# Redesigning a minibinder against precorrin-2 dehydrogenase

The surface of bacterial precorrin-2 dehydrogenase covered by this 92-residue minibinder consisted mainly of a strand, a short helix and neighboring loops, with hydrophobic side chains bordered by lysines and an arginine. All structures and outcomes here were computed, and none was measured.

Target sequence: MTFLPIAINIEGKKILIIGGGKVAFQKANILSLYTRNITFLALEFIPEIQTHFSDCVFLKRAYKKCYLKKFFLVYACTNDNTLNQQIAADAKKLSILVNVCDSPEFCDFISPAIYKKKNVSIAVTTNGTSAKQSVFLRNTIKEFLENAGF

Starting binder: GSSVSSEAFQQFYQALQEALAQKGELTGDEVLALLLEYEPRDISQKNMARFYRFYEETAGSDPEAPYRQAGADALKRELERLLAEDEAAAQQ

Here is the predicted structure of the unmutated complex.
């Protein structure tokens, strides 16, 4: 698998996060640097999601394939790996780009470690091999730039 | 108010009316599928979130239960109210 680093235009695009736990919250936090047009789907949501994203759409229900229509990006971030793989298969049949959290082999795209300041985005990826290395390098770059007055 | 108009709202409501006319009744999930497909795009993010919450508290509370014209009338009134709120805020 080879993940090409690109910047994609998401203006006016709908994004779906399937999952209501800590991983879903982490993905939403990254997305919120760029958009608030986020829909969450889960049976339960941790309080952090509800308080930090109260202006977003919440669908409190079990996943169904028919809910995927009109979404540009889908994040499958449930704690059920079998369900996440089914979501990925359904999204691919509908030509919708899918991220399966913590399972790069099922992803059409991956989340980089991001440092954003105004209109500048610095994104670090390791082709899906090490989220820890991506975070470490992102933090190192951030610290260097902030100490340099960026 | 019924005086507020939106092309996306009209497309959604027309699709809902056509589905009800064809089938006699829908389920809450079928209404949600139409809403997700024909989502009104000229409503504010805040009021879109409020509209989905209204759906979740009404038709979405039992997504398999029958949904009929009274539900569609309630959705129409709520969406018109939220669109009017957004228009009033934009004209301040």
């Amino acid at each position: 698998m080879t993940f090409l680093p690109i910047a994609i235009n998401i203006e006016g695009k709908k994004i779906l996060i399937i999952g209501g736990g800590k991983v879903a919250f982490q993905k939403a936090n990254i997305l919120s640097l760029y958009t608030r047009n986020i829909t969450f789907l889960a049976l339960e949501f941790i309080p952090e999601i509800q308080t930090h994203f109260s202006d977003c759409v919440f669908l409190k229900r079990a996943y169904k394939k028919c809910y995927l229509k009109k979404f540009f990006l889908v994040y499958a971030c449930t704690n059920d790996n079998t369900l996440n793989q089914q979501i990925a298969a359904d999204a691919k049949k509908l030509s919708i780009l899918v991220n399966v959290c913590d399972s790069p082999e099922f992803c059409d795209f991956i989340s980089p470690a991001i440092y954003k300041k105004k209109n500048v985005s610095i994104a670090v990826t390791t082709n899906g091999t090490s989220a820890k290395q991506s975070v470490f390098l992102r933090n190192t770059i951030k610290e260097f730039l902030e100490n340099a007055g960026f | 108010g019924s005086s507020v108009s939106s092309e996306a709202f009209q497309q959604f409501y027309q699709a809902l009316q056509e589905a009800l006319a064809q089938k006699g009744e829908l389920t809450g999930d079928e209404v949600l599928a139409l809403l997700l497909e024909y989502e009104p795009r000229d409503i504010s993010q805040k009021n879109m979130a409020r509209f989905y919450r209204f759906y979740e508290e009404t038709a979405g509370s039992d997504p398999e239960a029958p949904y009929r014209q009274a539900g569609a009338d309630a959705l129409k009134r709520e969406l018109e109210r939220l669109l009017a709120e957004d228009e009033a805020a934009a004209q301040q």

The binder met this surface chiefly through its second and third helices. Each mutant was made from, and compared with, the best design so far, called the template. Substitutions always refer to the binder.

## 1. Positions 39, 45 and 56

This mutant combined E to I at position 39, Q to D at 45 and E to R at 56. E39 and E56 had formed salt bridges with the target's K14 and R61, respectively, while Q45 hydrogen-bonded to the backbone of its R36 and D55.

With these substitutions, the complex seemed far more loosely bound in the prediction, and no reliable pose emerged. Lost salt bridges and like charges near the target's D55 and R61 could all have contributed.

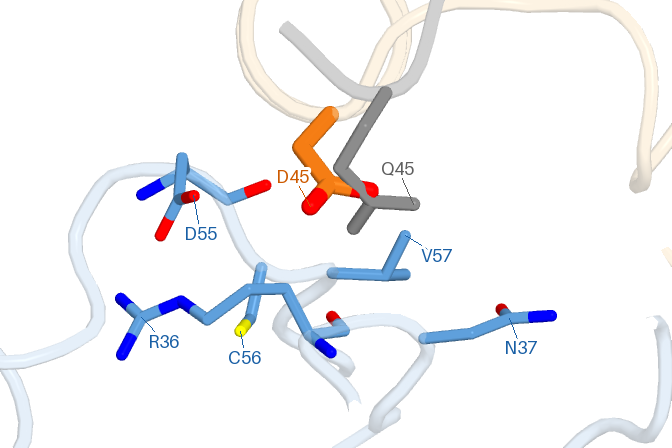
Q to D at position 45, overlaid on the template's pose near target R36 and D55, with the old side chain gray, the new one orange and target residues blue. The close-ups each come from a single predicted structure, whose polar contacts are dashed; some don't hold up in repeat predictions, and the text doesn't count them.

## 2. Position 56

The substitution was E to Q at position 56, in the third helix. Besides pairing with target R61, the glutamate had rested against L59 and hydrogen-bonded to the K60 backbone.

For binding to the target, this was predicted to be beneficial, and the mutant became the template. Q56 hydrogen-bonded to the backbone of both F58 and K60 on the target. An amide can donate as well as accept hydrogen bonds, which probably suited this exposed backbone. Binder E37 and G60 also gained contacts, although Y55 lost its bond to target R61.

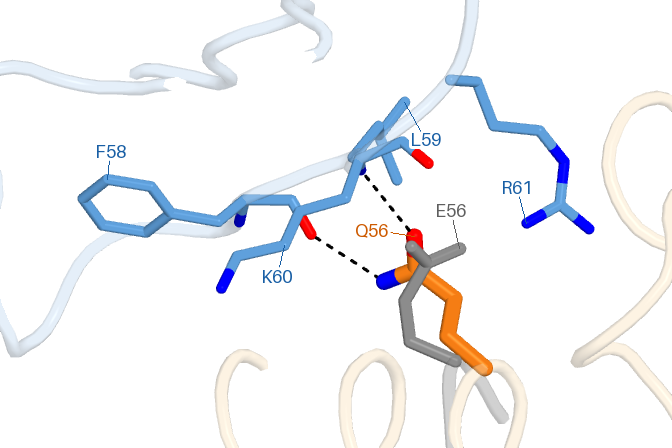
E to Q at position 56, with target F58, L59, K60 and R61.

## 3. Position 36

L to M at position 36 altered a second-helix residue that lay against the target's L59, Y67 and F71 and hydrogen-bonded through its backbone to K14.

Owing to this substitution, the modelled complex weakened. M36 kept the hydrophobic contacts but lost the K14 bond, and binder E37 lost its salt bridge to target K69. Flexible methionine may have seated the helix less precisely in this template.

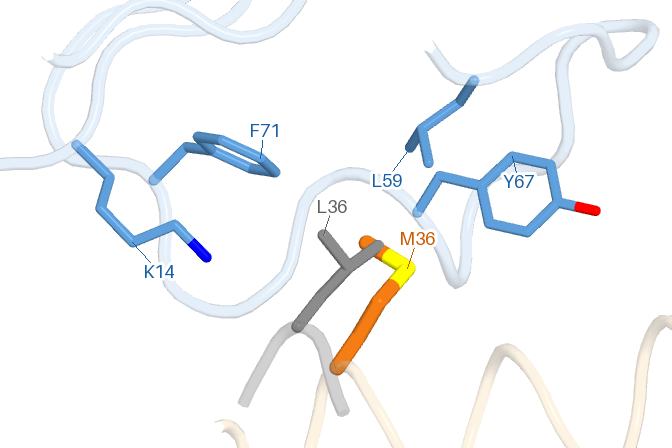
L to M at position 36, with target K14, L59, Y67 and F71.

## 4. Positions 29, 36 and 61

D to A at position 29 came with L to M at 36 and S to Q at 61. D29 had formed salt bridges with target R61 and K64 and a hydrogen bond with Y67. L36 occupied the hydrophobic patch, and S61 had no steady contact.

As far as predicted binding went, the combination was strongly detrimental, leaving the binder's placement uncertain. Removing the aspartate's interactions may have compounded the methionine's cost, but the effects could not be separated.

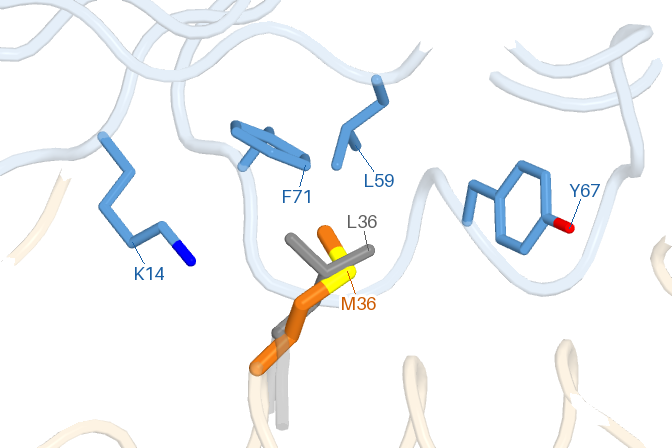
L to M at position 36, beside target L59, Y67 and F71.

## 5. Positions 29 and 46

Here D to K at position 29 accompanied K to Q at 46. D29 had paired with the target's R61 and K64, whereas K46 only grazed its D55.

With this pair, the modelled complex seemed much more loosely bound and had no dependable arrangement. A lysine facing positive target side chains was the likely liability, though it was not tested alone.

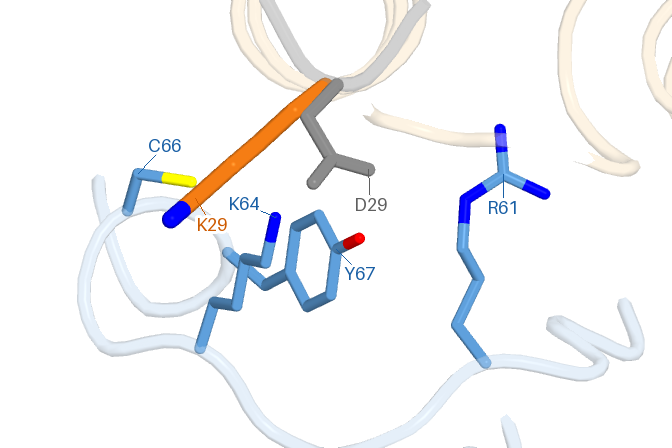
D to K at position 29, overlaid on the template's pose near target R61, K64 and Y67.

## 6. Positions 29, 46 and 63

The substitutions were D to A at position 29, K to R at 46 and P to N at 63. D29 had engaged target R61, K64 and Y67, K46 had brushed D55, and the loop residue P63 had leaned on R61.

For binding to the target, the set was computed to be beneficial, and all three were carried forward. A29 still touched target K64 and Y67, while R46 made no steady contact. N63 lay against target K64 and hydrogen-bonded to R61, Y67 and the A62 backbone. The asparagine plausibly took over the aspartate's polar role, which could explain why A29 fared better here than in mutant 4.

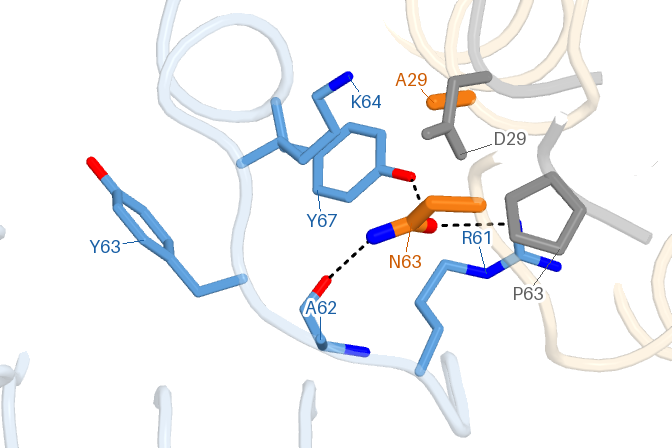
D to A at position 29 and P to N at 63, with target R61, A62, K64 and Y67.

## 7. Positions 28, 61 and 71

This mutant carried G to N at position 28, S to Q at 61 and G to D at 71. G28 had skimmed target R61, S61 now hydrogen-bonded to the target's K60 backbone, and G71 had no steady contact.

With these substitutions, the predicted complex held about as well as before, so the template stayed. The N28 backbone bonded to target R61, Q61 traded serine's hydrogen bond for contact with K60, and D71 remained unengaged. Small gains and losses may have cancelled.

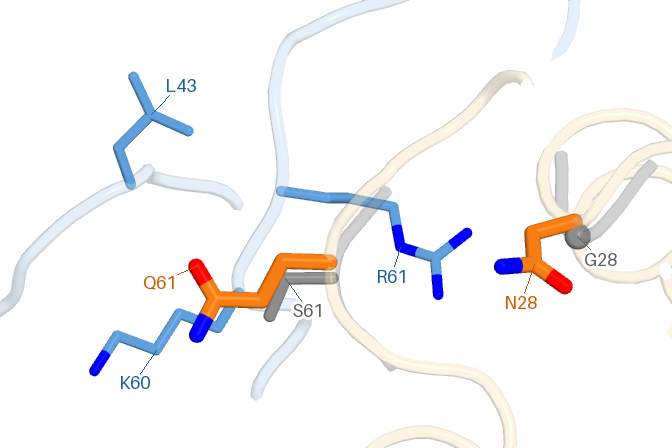
S to Q at position 61 and G to N at 28, with target K60 and R61.

## 8. Position 36

L to M at position 36 was now made in the template containing A29 and N63. The leucine still touched target L59, Y67 and F71 and bonded through its backbone to K14.

As far as binding the target went, this was predicted to be neutral, and it was not kept. M36 lost the L59 and K14 contacts, while binder E37 gained a salt bridge to target K70, perhaps compensating. Methionine's cost apparently depended on the surrounding design.

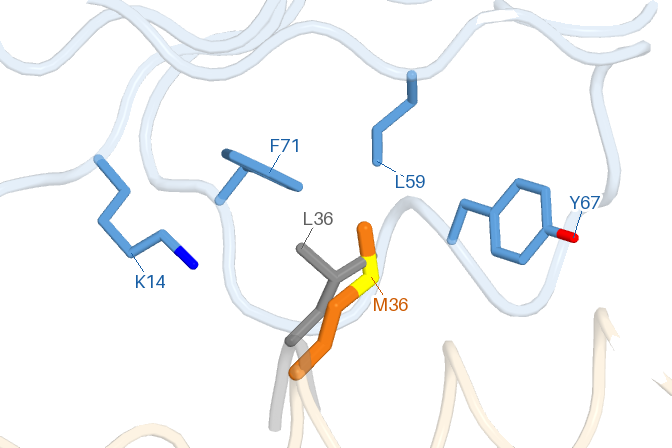
L to M at position 36, near target K14, L59, Y67 and F71.

## 9. Positions 33, 36 and 45

A to G at position 33 was joined by L to Y at 36 and Q to N at 45. A33 had touched target C66, L36 had filled the hydrophobic patch, and Q45 had reached the backbone of target R36 and D55.

With all three, the complex seemed far more loosely bound, and the prediction settled on no clear pose. Glycine may have loosened the helix, tyrosine crowded the patch, or the shorter asparagine fallen out of reach.

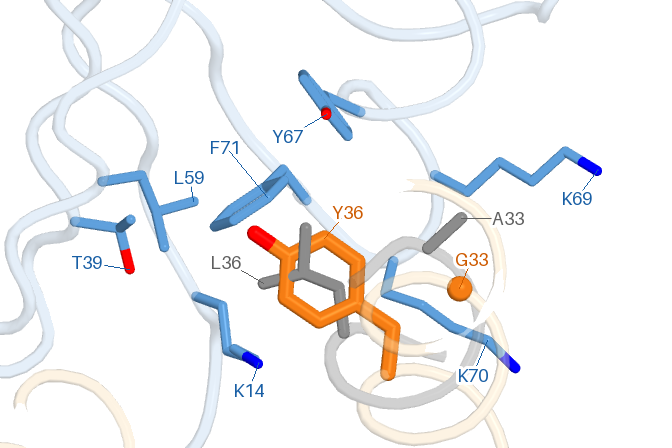
L to Y at position 36 and A to G at 33, with target L59, Y67, K70 and F71.

## 10. Position 49

The substitution was A to Q at position 49, where the third helix made only glancing contact with target D55, C56 and V57.

For predicted binding, it was detrimental. Q49 nevertheless lay against target D55 and C56 and hydrogen-bonded to the S54 and C56 backbone. These added contacts did not explain the loss, though a larger side chain may have been awkward to accommodate.

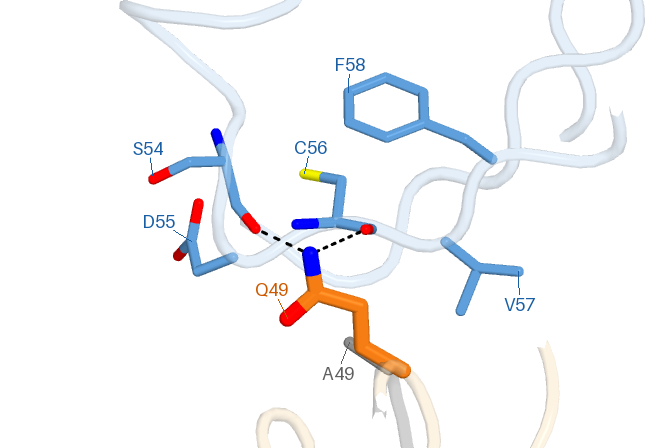
A to Q at position 49, with target S54, D55, C56 and V57.

## 11. Positions 29 and 49

A to E at position 29 was paired with A to T at 49. A29 had rested against target K64 and Y67, and A49 had grazed D55 through V57.

Owing to this pair, the computed complex weakened greatly. E29 formed a salt bridge with target K64 but left Y67, and T49 bonded to the target's D55 backbone. Binder A33, L36 and E37 all lost contacts, suggesting that the extra bulk at one or both sites shifted the second helix.

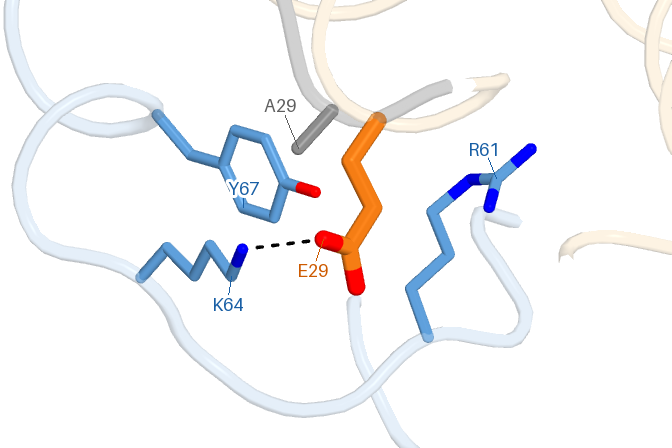
A to E at position 29, with target R61, K64 and Y67.

## 12. Position 32

L to Y at position 32 replaced a second-helix leucine nestled among the target's L59, R61 and Y67.

As far as binding went, the substitution was predicted to be highly detrimental. Y32 touched the same residues, but the binder's L36 lost its bond to target K14 and its E37 left K69. The larger ring probably fitted poorly in a space suited to leucine.

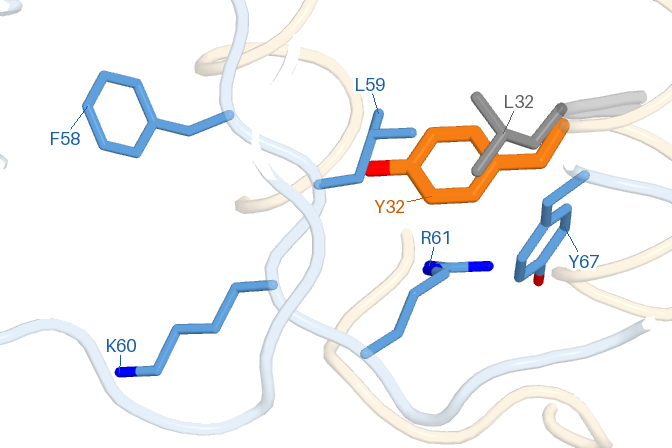
L to Y at position 32, with target L59, R61 and Y67.

## 13. Positions 29 and 36

This mutant combined A to L at position 29 with L to S at 36. Both original residues had touched target Y67, with A29 also meeting K64 and L36 meeting L59 and F71.

With these substitutions, the modelled complex seemed much more loosely bound, and its geometry was unreliable. Small, polar serine would cover the hydrophobic patch poorly, while leucine may have crowded position 29.

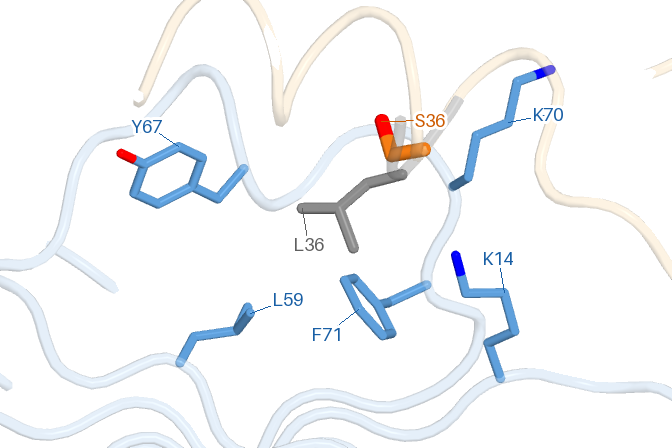
L to S at position 36, overlaid on the template's pose near target L59, Y67 and F71.

## 14. Positions 29 and 56

A to D at position 29, a reversion, accompanied Q to R at 56. A29 had touched target K64 and Y67, while Q56 lay against L59 and hydrogen-bonded to R61 and the K60 backbone.

For binding to the target, the pair was predicted to be strongly detrimental. D29 regained its salt bridges and Y67 bond, but R56 bonded only to the target's F58 backbone. Since earlier templates had accommodated D29, arginine near target R61 was the likelier cause, although aspartate might also have competed with binder N63.

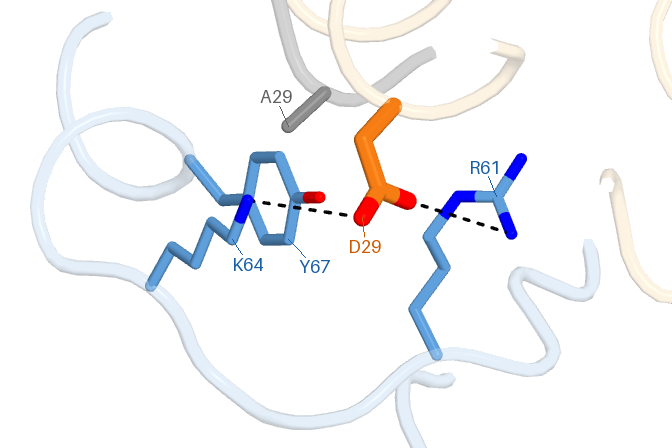
A to D at position 29, with target R61, K64 and Y67.

## 15. Positions 36 and 49

The substitutions were L to R at position 36 and A to N at 49. L36 had covered target L59, Y67 and F71, and A49 had lightly touched D55 through V57.

Owing to these changes, the predicted complex weakened sharply, with no trustworthy pose. Arginine would bring charge into a hydrophobic patch flanked by lysines, and enlarging position 49 may have added to the cost.

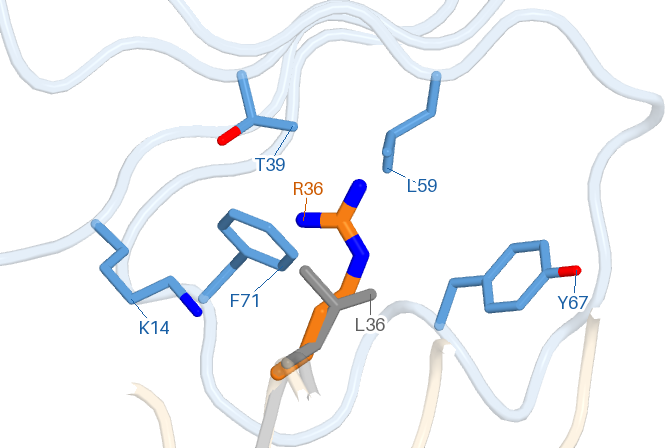
L to R at position 36, overlaid on the template's pose near target K14, L59, Y67 and F71.

## 16. Positions 6 and 61

S to D at position 6 came with S to Q at 61, both in loops. S6 had no steady target contact, and S61 had hydrogen-bonded to the target's K60 backbone.

As far as computed binding went, the pair was beneficial, and this mutant became the template. D6 remained unengaged, and Q61 only brushed target K60 and R61, so the contacts did not explain the gain. Q61 had also appeared in neutral mutant 7, and neither substitution could be credited alone.

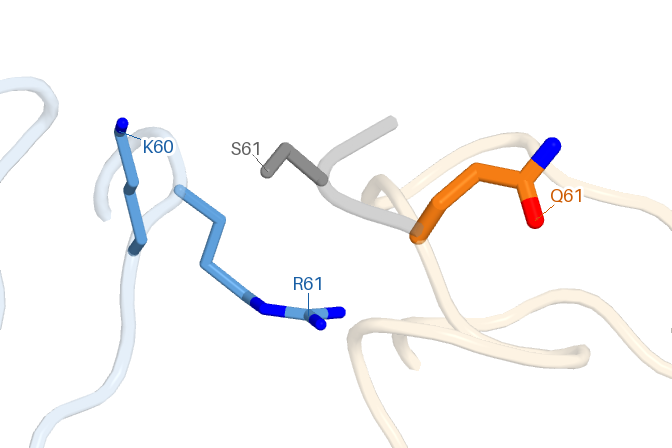
S to Q at position 61, with target K60 and R61.

## 17. Positions 36, 37 and 60

This mutant carried L to I at position 36, E to D at 37 and G to P at 60. L36 had occupied the hydrophobic patch, E37 had touched target K70, and the G60 backbone had hydrogen-bonded to target R61.

With these substitutions, the complex seemed far more loosely bound in the model. D37 still met target K70, but I36 lost L59 and P60 lost the R61 bond. Binder L32 also withdrew from target L59 and R61. Isoleucine's different branching or proline's rigidity may have disturbed the fit.

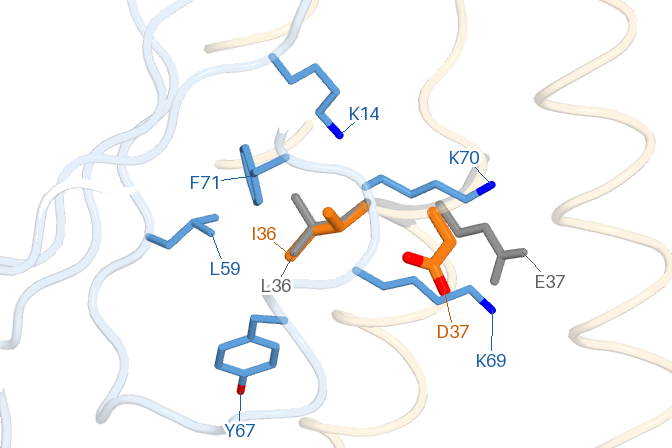
L to I at position 36 and E to D at 37, with target L59, Y67, K70 and F71.

## 18. Positions 32, 52 and 53

L to K at position 32 was combined with Y to R at 52 and R to A at 53. L32 had contacted target L59, R61 and Y67, Y52 had covered V57 and L59, and R53 had just reached S54.

For binding to the target, the set was predicted to be severely detrimental, and the binder could not be placed with confidence. Replacing the hydrophobic partners of target L59 with positive side chains was the probable cause.

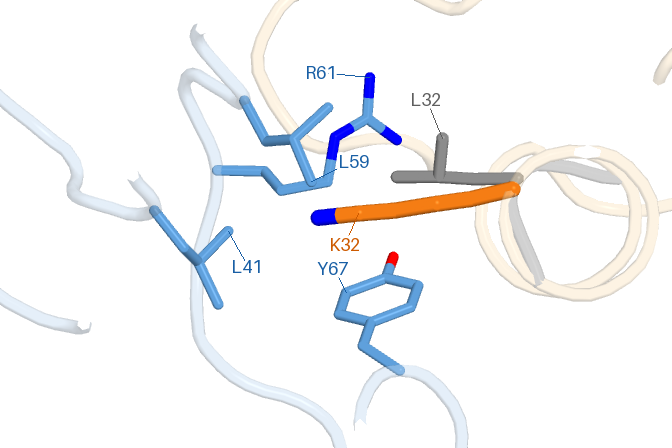
L to K at position 32, overlaid on the template's pose near target L59, R61 and Y67.

## What the target wants from a binder

The best design was mutant 16, predicted to bind far better than the start through a confidently modelled interface. It carried D6, A29, R46, Q56, Q61 and N63.

Final binder: GSSVSDEAFQQFYQALQEALAQKGELTGAEVLALLLEYEPRDISQRNMARFYRFYQETAGQDNEAPYRQAGADALKRELERLLAEDEAAAQQ

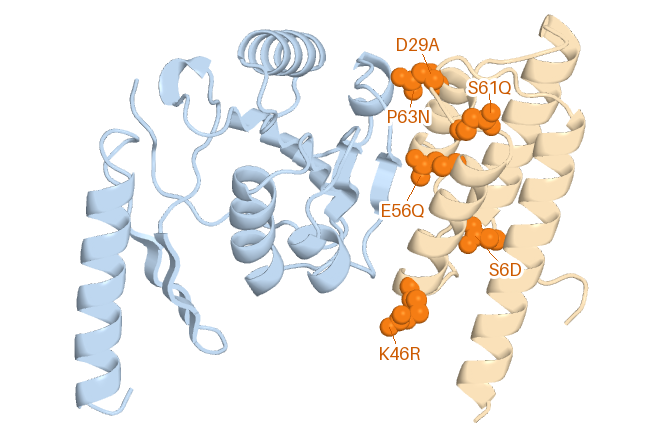
The whole final complex, with the target pale blue, the binder pale orange and side chains differing from the start shown as orange spheres.

The predictions favored a snug hydrophobic center, with binder L32, L36 and Y52 covering the target's V57, L59, Y67 and F71. Leucine suited positions 32 and 36, where methionine at 36 was at best neutral. Small alanines were favored at 49 and, alongside N63, at 29.

Around that center, the predictions favored neutral amides: binder Q56 against the target's strand backbone, with single-substitution support, and N63 beside its R61, A62 and Y67, supported only in combination. Binder A33, E37, E39, Q45 and G60 also held contacts worth preserving, though none was tested alone.

The predictions argued against tyrosine at 32 and glutamine at 49. From combined substitutions, they also discouraged positive charge at 29, 32, 36, 52 or 56, and serine or tyrosine at 36. Extra hydrogen bonds and salt bridges were no guarantee of improvement, and a close fit appeared to matter more.